A binder for this site on the bacterial BrnT family toxin has two kinds of chemistry to satisfy. Aromatic and aliphatic side chains offer a surface to bury, while nearby arginines and glutamates need either water or polar partners. Here a nanobody meets that problem through rounds of mutation, each applied to the best design so far, called the parent sequence. All structures and binding changes are computational predictions, not experimental observations.

Target sequence: MEWDTANITHIARHNISPDELEEAVFDYPGLWERGRTGRYYLLSRTLSGRYIFAVFEYLKSGLARPVTARDMTDTEKRRYERRRGE

Starting nanobody: QLQLVESGGGLVQPGGSLRLSCEASGFSDDNYNIAWYRQAPGKQRELVAFILDEGMILYADSVKGRFTISRDNAKNTVYLQMNSLRPEDTAIYYCAKSYYDERGRYVIYWGKGTPVTVSS

Residues are numbered sequentially, not by an antibody scheme. Initially, the binder's CDR2 loop covers target Trp32 and Tyr40, its framework touches target Phe26, and CDR3 reaches target Arg83.

## Round 1: positions 33, 52 and 106

Changing asparagine 33 to tyrosine, leucine 52 to isoleucine and tyrosine 106 to histidine gives a large predicted loss. In the parent sequence, Leu52 rests on target Trp32 and Tyr40, Tyr106 lies against target Leu31, and Asn33 has no steady partner. The variant has no reliable pose, leaving the cause unclear.

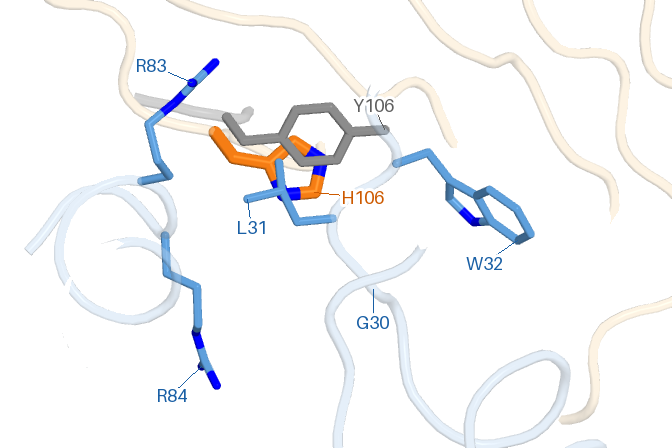
Tyrosine 106 to histidine, with the old side chain gray, the new one orange, and target residues including Leu31 and Arg83 blue. Here and below, any dashes link polar atoms that lie close in one sampled model; the text counts only contacts that most of the models share.

## Round 2: positions 53 and 54

With aspartate 53 to proline and glutamate 54 to isoleucine, the design scores far below the parent sequence and cannot be placed confidently. Binder Asp53 normally forms a salt bridge with target Arg34 and a hydrogen bond with Tyr40. A proline side chain can supply neither, which may contribute.

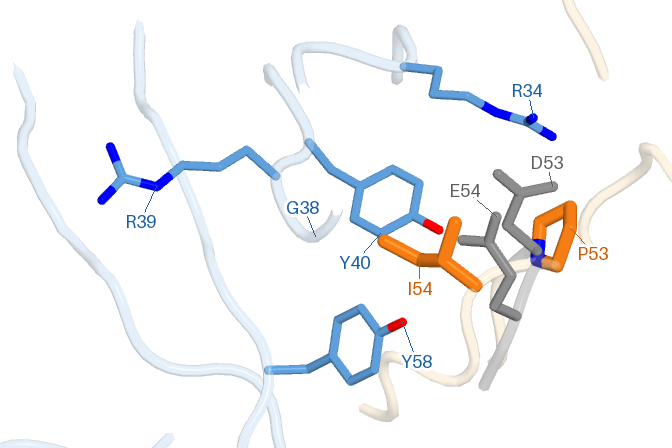
Aspartate 53 to proline and glutamate 54 to isoleucine, overlaid on the earlier pose near target Arg34 and Tyr40.

## Round 3: positions 53 and 105

Aspartate 53 to methionine with arginine 105 to glutamate brings a large predicted loss. No dependable complex emerges. Since binder Arg105 only grazes target Arg82 and Arg83, the missing Asp53 carboxylate is the likelier cause.

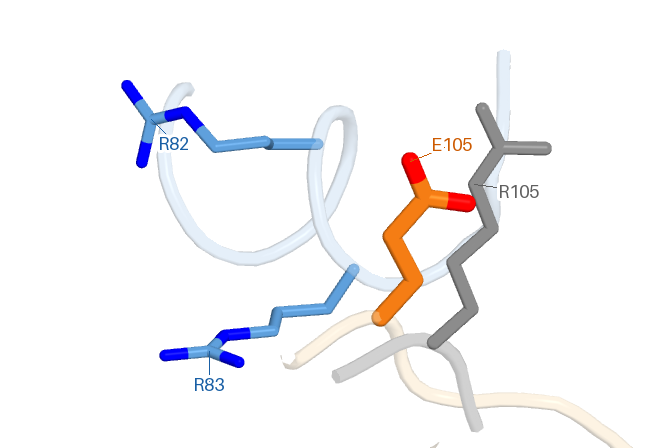
Arginine 105 to glutamate beside target Arg82 and Arg83.

## Round 4: positions 54 and 104

A variant carrying glutamate 54 to tryptophan and glycine 104 to tryptophan is predicted to bind much more weakly. Beforehand, Glu54 brushes the target and the Gly104 backbone hydrogen-bonds to target Arg83. Two bulky rings may be hard to accommodate, though the pose is too uncertain to tell.

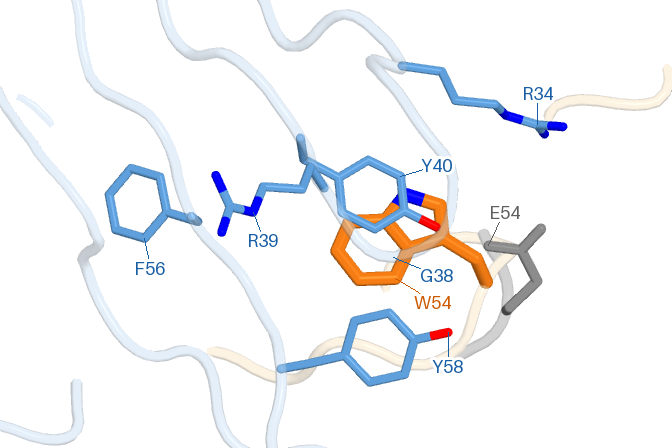
Glutamate 54 to tryptophan, overlaid on the earlier pose near target Arg34, Tyr40 and Tyr58.

## Round 5: positions 55 and 106

Glycine 55 to serine plus tyrosine 106 to isoleucine scores far below the parent sequence. Binder Gly55 originally skims target Gly62, while Tyr106 pairs its backbone with that of target Arg83. Either mutation could alter loop shape, but no trustworthy pose shows how.

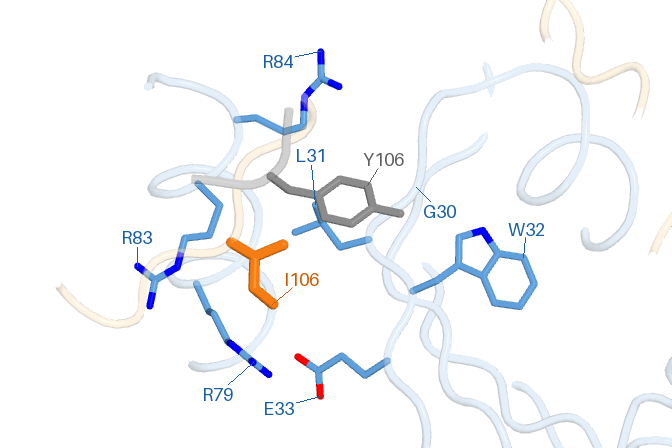
Tyrosine 106 to isoleucine near target Leu31, Trp32 and Arg83.

## Round 6: positions 32, 33 and 56

Mutating tyrosine 32 to aspartate, asparagine 33 to isoleucine and methionine 56 to isoleucine produces a large predicted loss, with no settled pose. The two CDR1 residues lack steady contacts, whereas Met56 nestles among target Trp32, Tyr40, Phe56, Tyr58 and Ala64. A branched side chain may fit this aromatic pocket less well than flexible methionine.

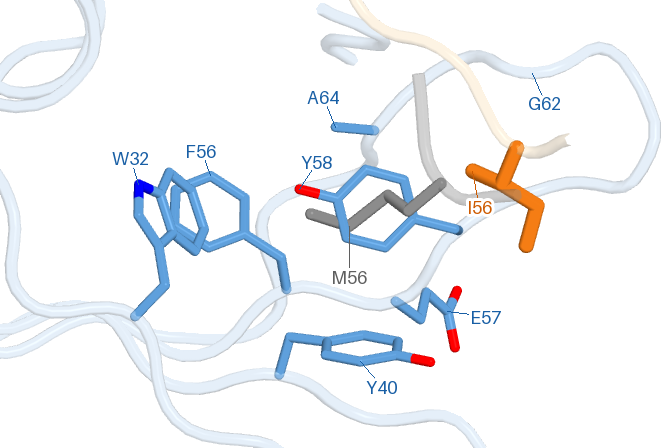
Methionine 56 to isoleucine among target Trp32, Tyr40, Phe56 and Tyr58.

## Round 7: positions 56 and 106

After methionine 56 to serine and tyrosine 106 to glutamate, the nanobody is predicted to bind far more weakly. Its placement is uncertain. Serine is probably too short to fill the methionine's pocket, and glutamate would bring charge near target Leu31.

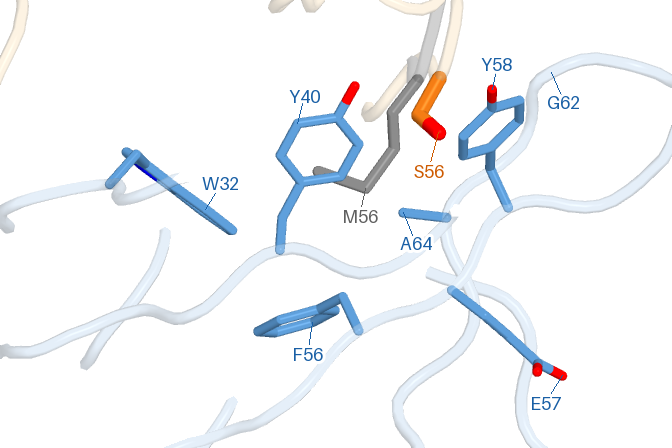
Methionine 56 to serine, overlaid on the earlier pose among target Trp32, Tyr40 and Phe56.

## Round 8: positions 57 and 106

Isoleucine 57 to tryptophan with tyrosine 106 to leucine scores far below the parent sequence. Both original residues make backbone hydrogen bonds, Ile57 to target Gly62 and Ala64, and Tyr106 to target Arg83. New side chains might disturb that alignment, although no credible pose confirms it.

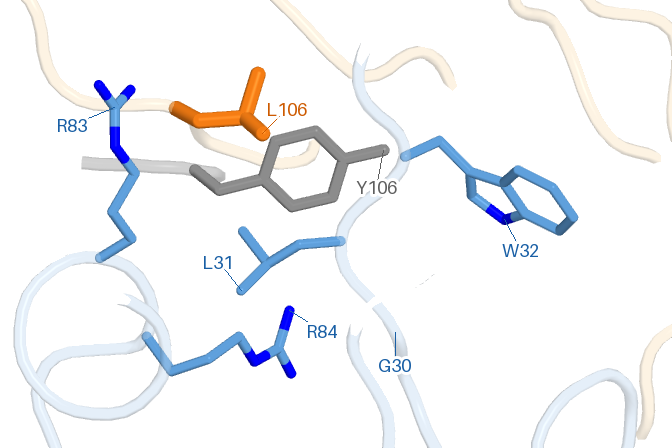
Tyrosine 106 to leucine, overlaid on the earlier pose near target Leu31 and Arg83.

## Round 9: positions 54 and 59

Combining glutamate 54 to isoleucine with tyrosine 59 to tryptophan yields a large predicted loss. Binder Tyr59 had rested against target Leu63, where a larger ring may not fit, but the variant's placement is unresolved. The starting design remains the parent sequence.

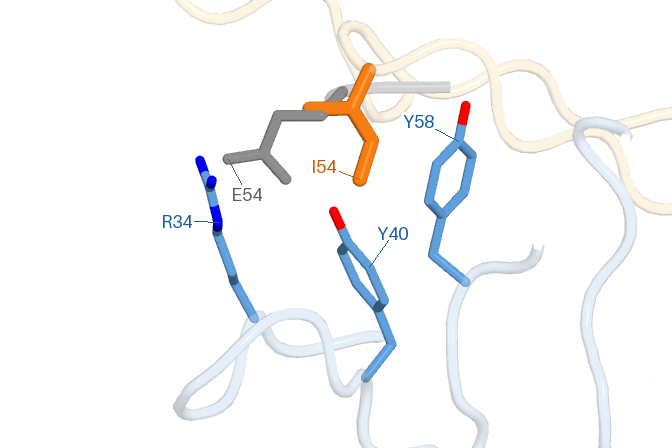
Glutamate 54 to isoleucine near target Arg34, Tyr40 and Tyr58.

## Round 10: positions 106 and 107

Tyrosine 106 to glutamine and valine 107 to arginine give a predicted gain, and both are carried forward. Gln106 preserves the contacts with target Leu31 and Arg83 and adds hydrogen bonds to the target backbone at Gly30 and Gly85. Position 107 has no steady contact before or after, so glutamine is the plausible, though unisolated, contributor.

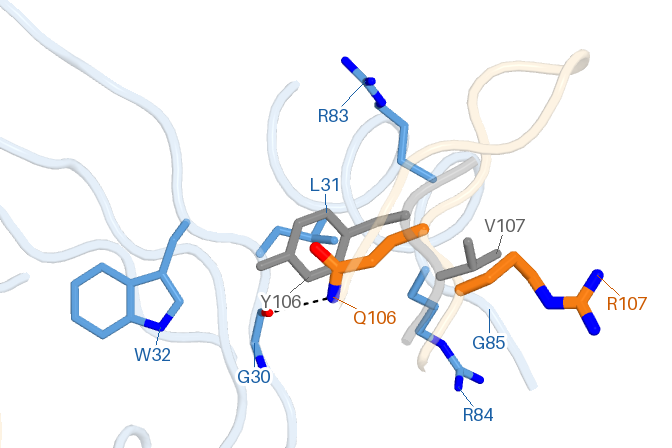
Tyrosine 106 to glutamine and valine 107 to arginine, with target Gly30, Leu31, Arg83 and Gly85.

## Round 11: positions 50 and 58

Phenylalanine 50 to tyrosine with leucine 58 to valine scores about level with the parent sequence, which is retained. Tyr50 still lies on target Trp32, adds hydrogen bonds to it and the Val25 backbone, and joins other binder residues in touching target Tyr28. Val58 meets target Val25 and Phe26 but gives up Met1, Trp32 and Ala64. These changes may cancel.

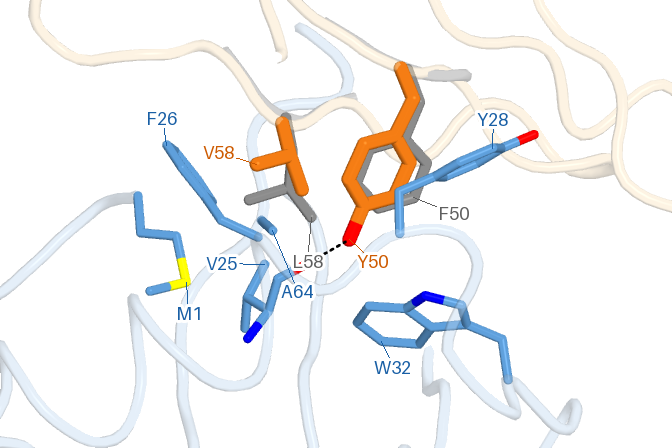
Phenylalanine 50 to tyrosine and leucine 58 to valine near target Val25, Phe26, Tyr28 and Trp32.

## Round 12: positions 98 and 104

With serine 98 to tyrosine and glycine 104 to aspartate, the design is predicted to bind more tightly and becomes the parent sequence. Asp104 keeps the backbone hydrogen bond to target Arg83 and adds a salt bridge, while Tyr98 merely brushes target Gly30. Charge pairing may explain the gain, along with new contacts from binder Tyr100 and Arg105.

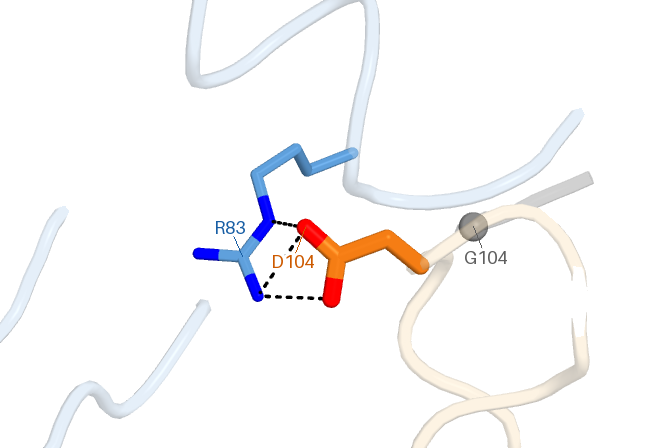
Glycine 104 to aspartate beside target Arg83.

## Round 13: positions 53 and 106

Aspartate 53 to leucine and glutamine 106 to arginine cause a large predicted loss. Arg106 retains the glutamine's partners and also reaches target Pro29 and Arg84. Leu53 hydrogen-bonds to target Tyr40 through its backbone but cannot pair with Arg34, making the lost salt bridge the leading suspect.

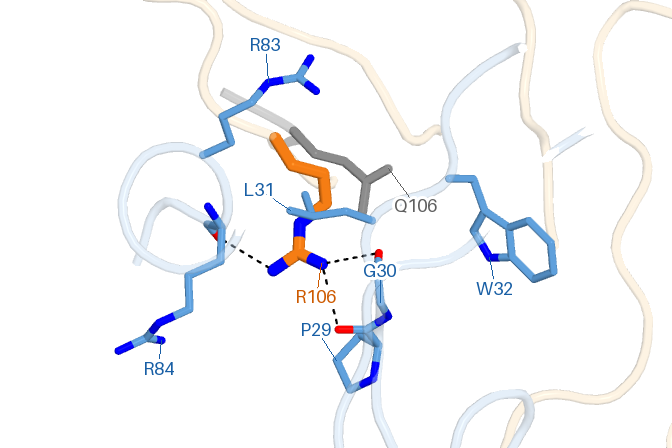
Glutamine 106 to arginine near target Pro29, Gly30, Leu31 and Arg84.

## Round 14: positions 31, 104 and 105

Together, asparagine 31 to glutamine, aspartate 104 to threonine and arginine 105 to phenylalanine score far below the parent sequence. Binder Asp104 and Arg105 had both engaged target Arg83. Neutral threonine cannot keep the salt bridge, but without a reliable pose this explanation is tentative.

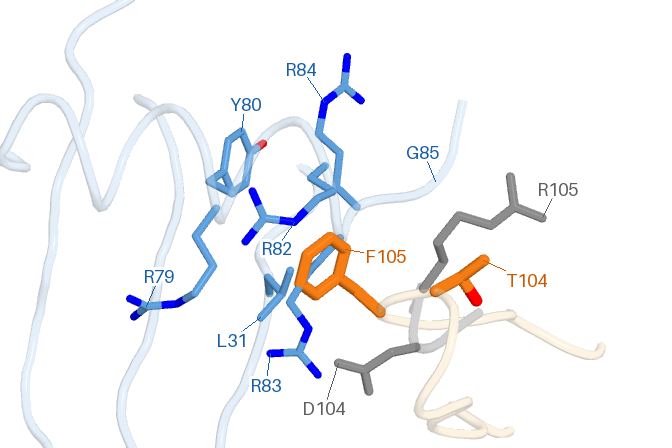
Aspartate 104 to threonine and arginine 105 to phenylalanine, overlaid on the earlier pose near target Arg82, Arg83 and Gly85.

## Round 15: positions 31 and 107

Asparagine 31 to threonine with arginine 107 to tyrosine leaves predicted binding essentially unchanged, and neither is kept. From positions previously without steady contacts, Tyr107 reaches target Gly85 and Glu86, and Thr31 grazes target Arg34. Binder Tyr100 meanwhile loses its packing against target Arg83, perhaps offsetting any benefit.

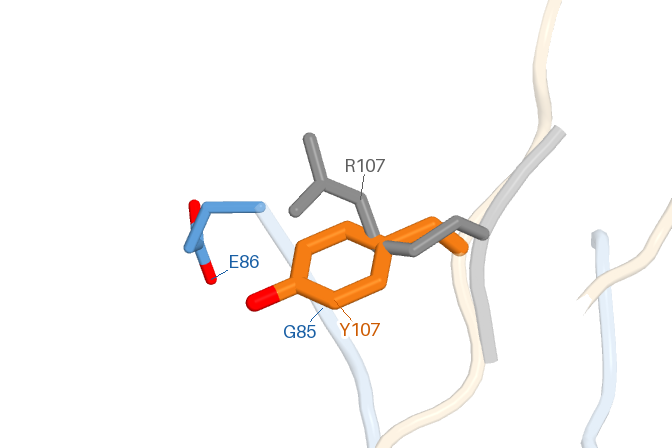
Arginine 107 to tyrosine beside target Gly85 and Glu86.

## Round 16: positions 54, 55 and 100

The combination of glutamate 54 to leucine, glycine 55 to arginine and tyrosine 100 to phenylalanine scores above the parent sequence and replaces it. Arg55 lies against target Tyr58. Phe100 loses the hydrogen bond to the target's Trp32 backbone but touches Leu31 as well as Arg83. Leu54 abandons the contacts that Glu54 makes in this parent, including a salt bridge to target Arg34. The added packing may outweigh those losses, although no mutation is isolated.

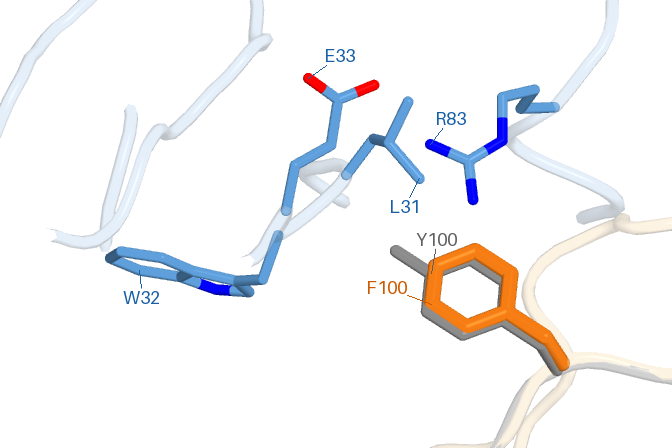
Tyrosine 100 to phenylalanine near target Leu31, Trp32 and Arg83.

## Round 17: positions 50 and 58

Phenylalanine 50 to tyrosine with leucine 58 to arginine brings a large predicted loss and no convincing pose. Binder Leu58 had sat among target Met1, Val25, Trp32 and Ala64. Since Tyr50 is tolerated in round 11, placing a charge in this nonpolar patch is the more probable problem.

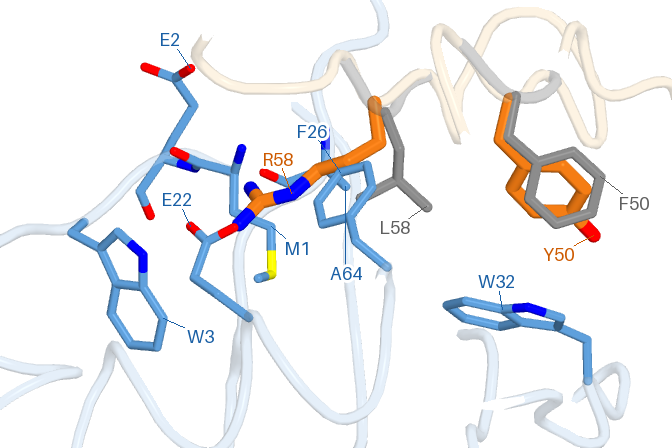
Phenylalanine 50 to tyrosine and leucine 58 to arginine, overlaid on the earlier pose near target Met1, Phe26 and Trp32.

## Round 18: positions 52 and 58

Leucine 52 to valine plus leucine 58 to isoleucine scores about the same as the parent sequence, which stays. Val52 still touches target Trp32 and Tyr40. Ile58 exchanges target Met1 for Phe26 while keeping Val25, Trp32 and Ala64, so nonpolar coverage appears preserved.

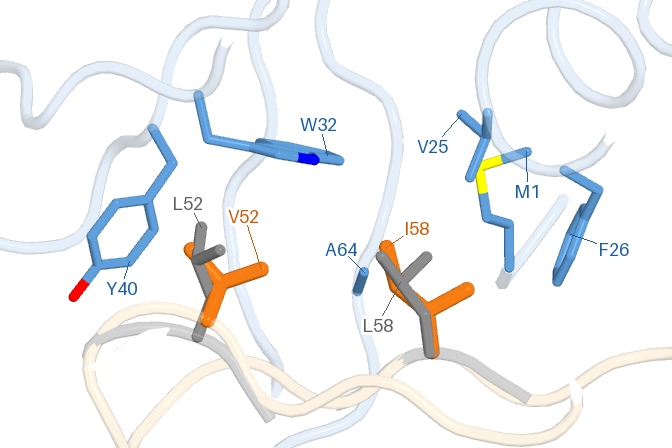
Leucine 52 to valine and leucine 58 to isoleucine near target Val25, Phe26, Trp32 and Tyr40.

## Round 19: positions 55 and 58

With arginine 55 to leucine and leucine 58 to valine, the variant is predicted to bind more weakly and is set aside. Leu55 maintains contact with target Tyr58, but Val58 reaches only target Phe26. Reduced packing may be responsible, this time without Tyr50 to compensate. Binder Gln106 also loses a hydrogen bond to the target's Trp32 backbone.

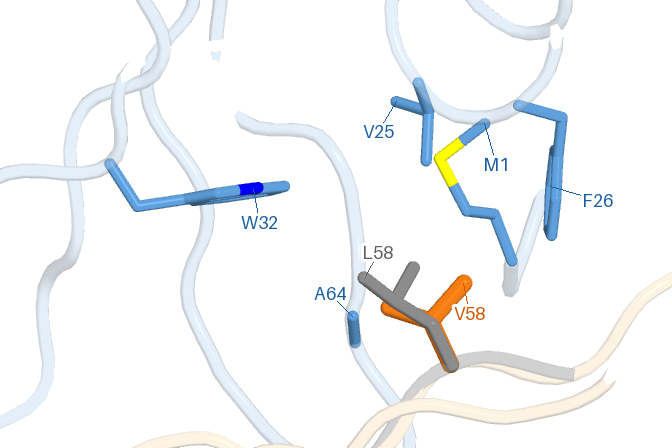
Leucine 58 to valine near target Met1, Val25, Phe26, Trp32 and Ala64.

## What the target wants

The best design comes from round 16, includes the mutations of rounds 10 and 12, and scores far above the start, with a confidently modelled interface.

Final nanobody: QLQLVESGGGLVQPGGSLRLSCEASGFSDDNYNIAWYRQAPGKQRELVAFILDLRMILYADSVKGRFTISRDNAKNTVYLQMNSLRPEDTAIYYCAKYYFDERDRQRIYWGKGTPVTVSS

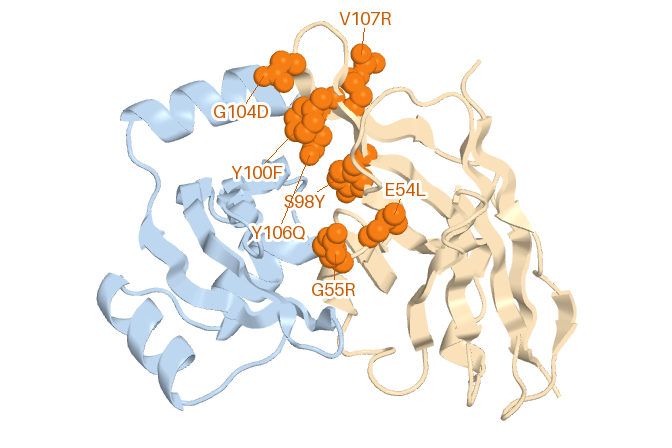
The whole final complex, with the target pale blue, the binder pale orange and side chains that differ from the start as orange spheres.

Because every round combines mutations, preferences at single positions are inferences. The predictions favor a nonpolar CDR2 surface around target Trp32: an aromatic ring at binder position 50, an aliphatic residue at 52, methionine at 56, and leucine or isoleucine at 58. Beside it, binder Ile57 pairs with the target backbone, Arg55 covers target Tyr58, and Asp53 holds target Arg34 and Tyr40. In CDR3, they favor phenylalanine at 100 against target Leu31, aspartate at 104 opposite target Arg83, and glutamine at 106 to hydrogen-bond with the target backbone.

The predictions argue against removing the binder's carboxylate at 53 or 104, shortening or branching the side chain at 56, and putting a charge at 58. Extra contacts at the rim do not by themselves ensure a predicted gain.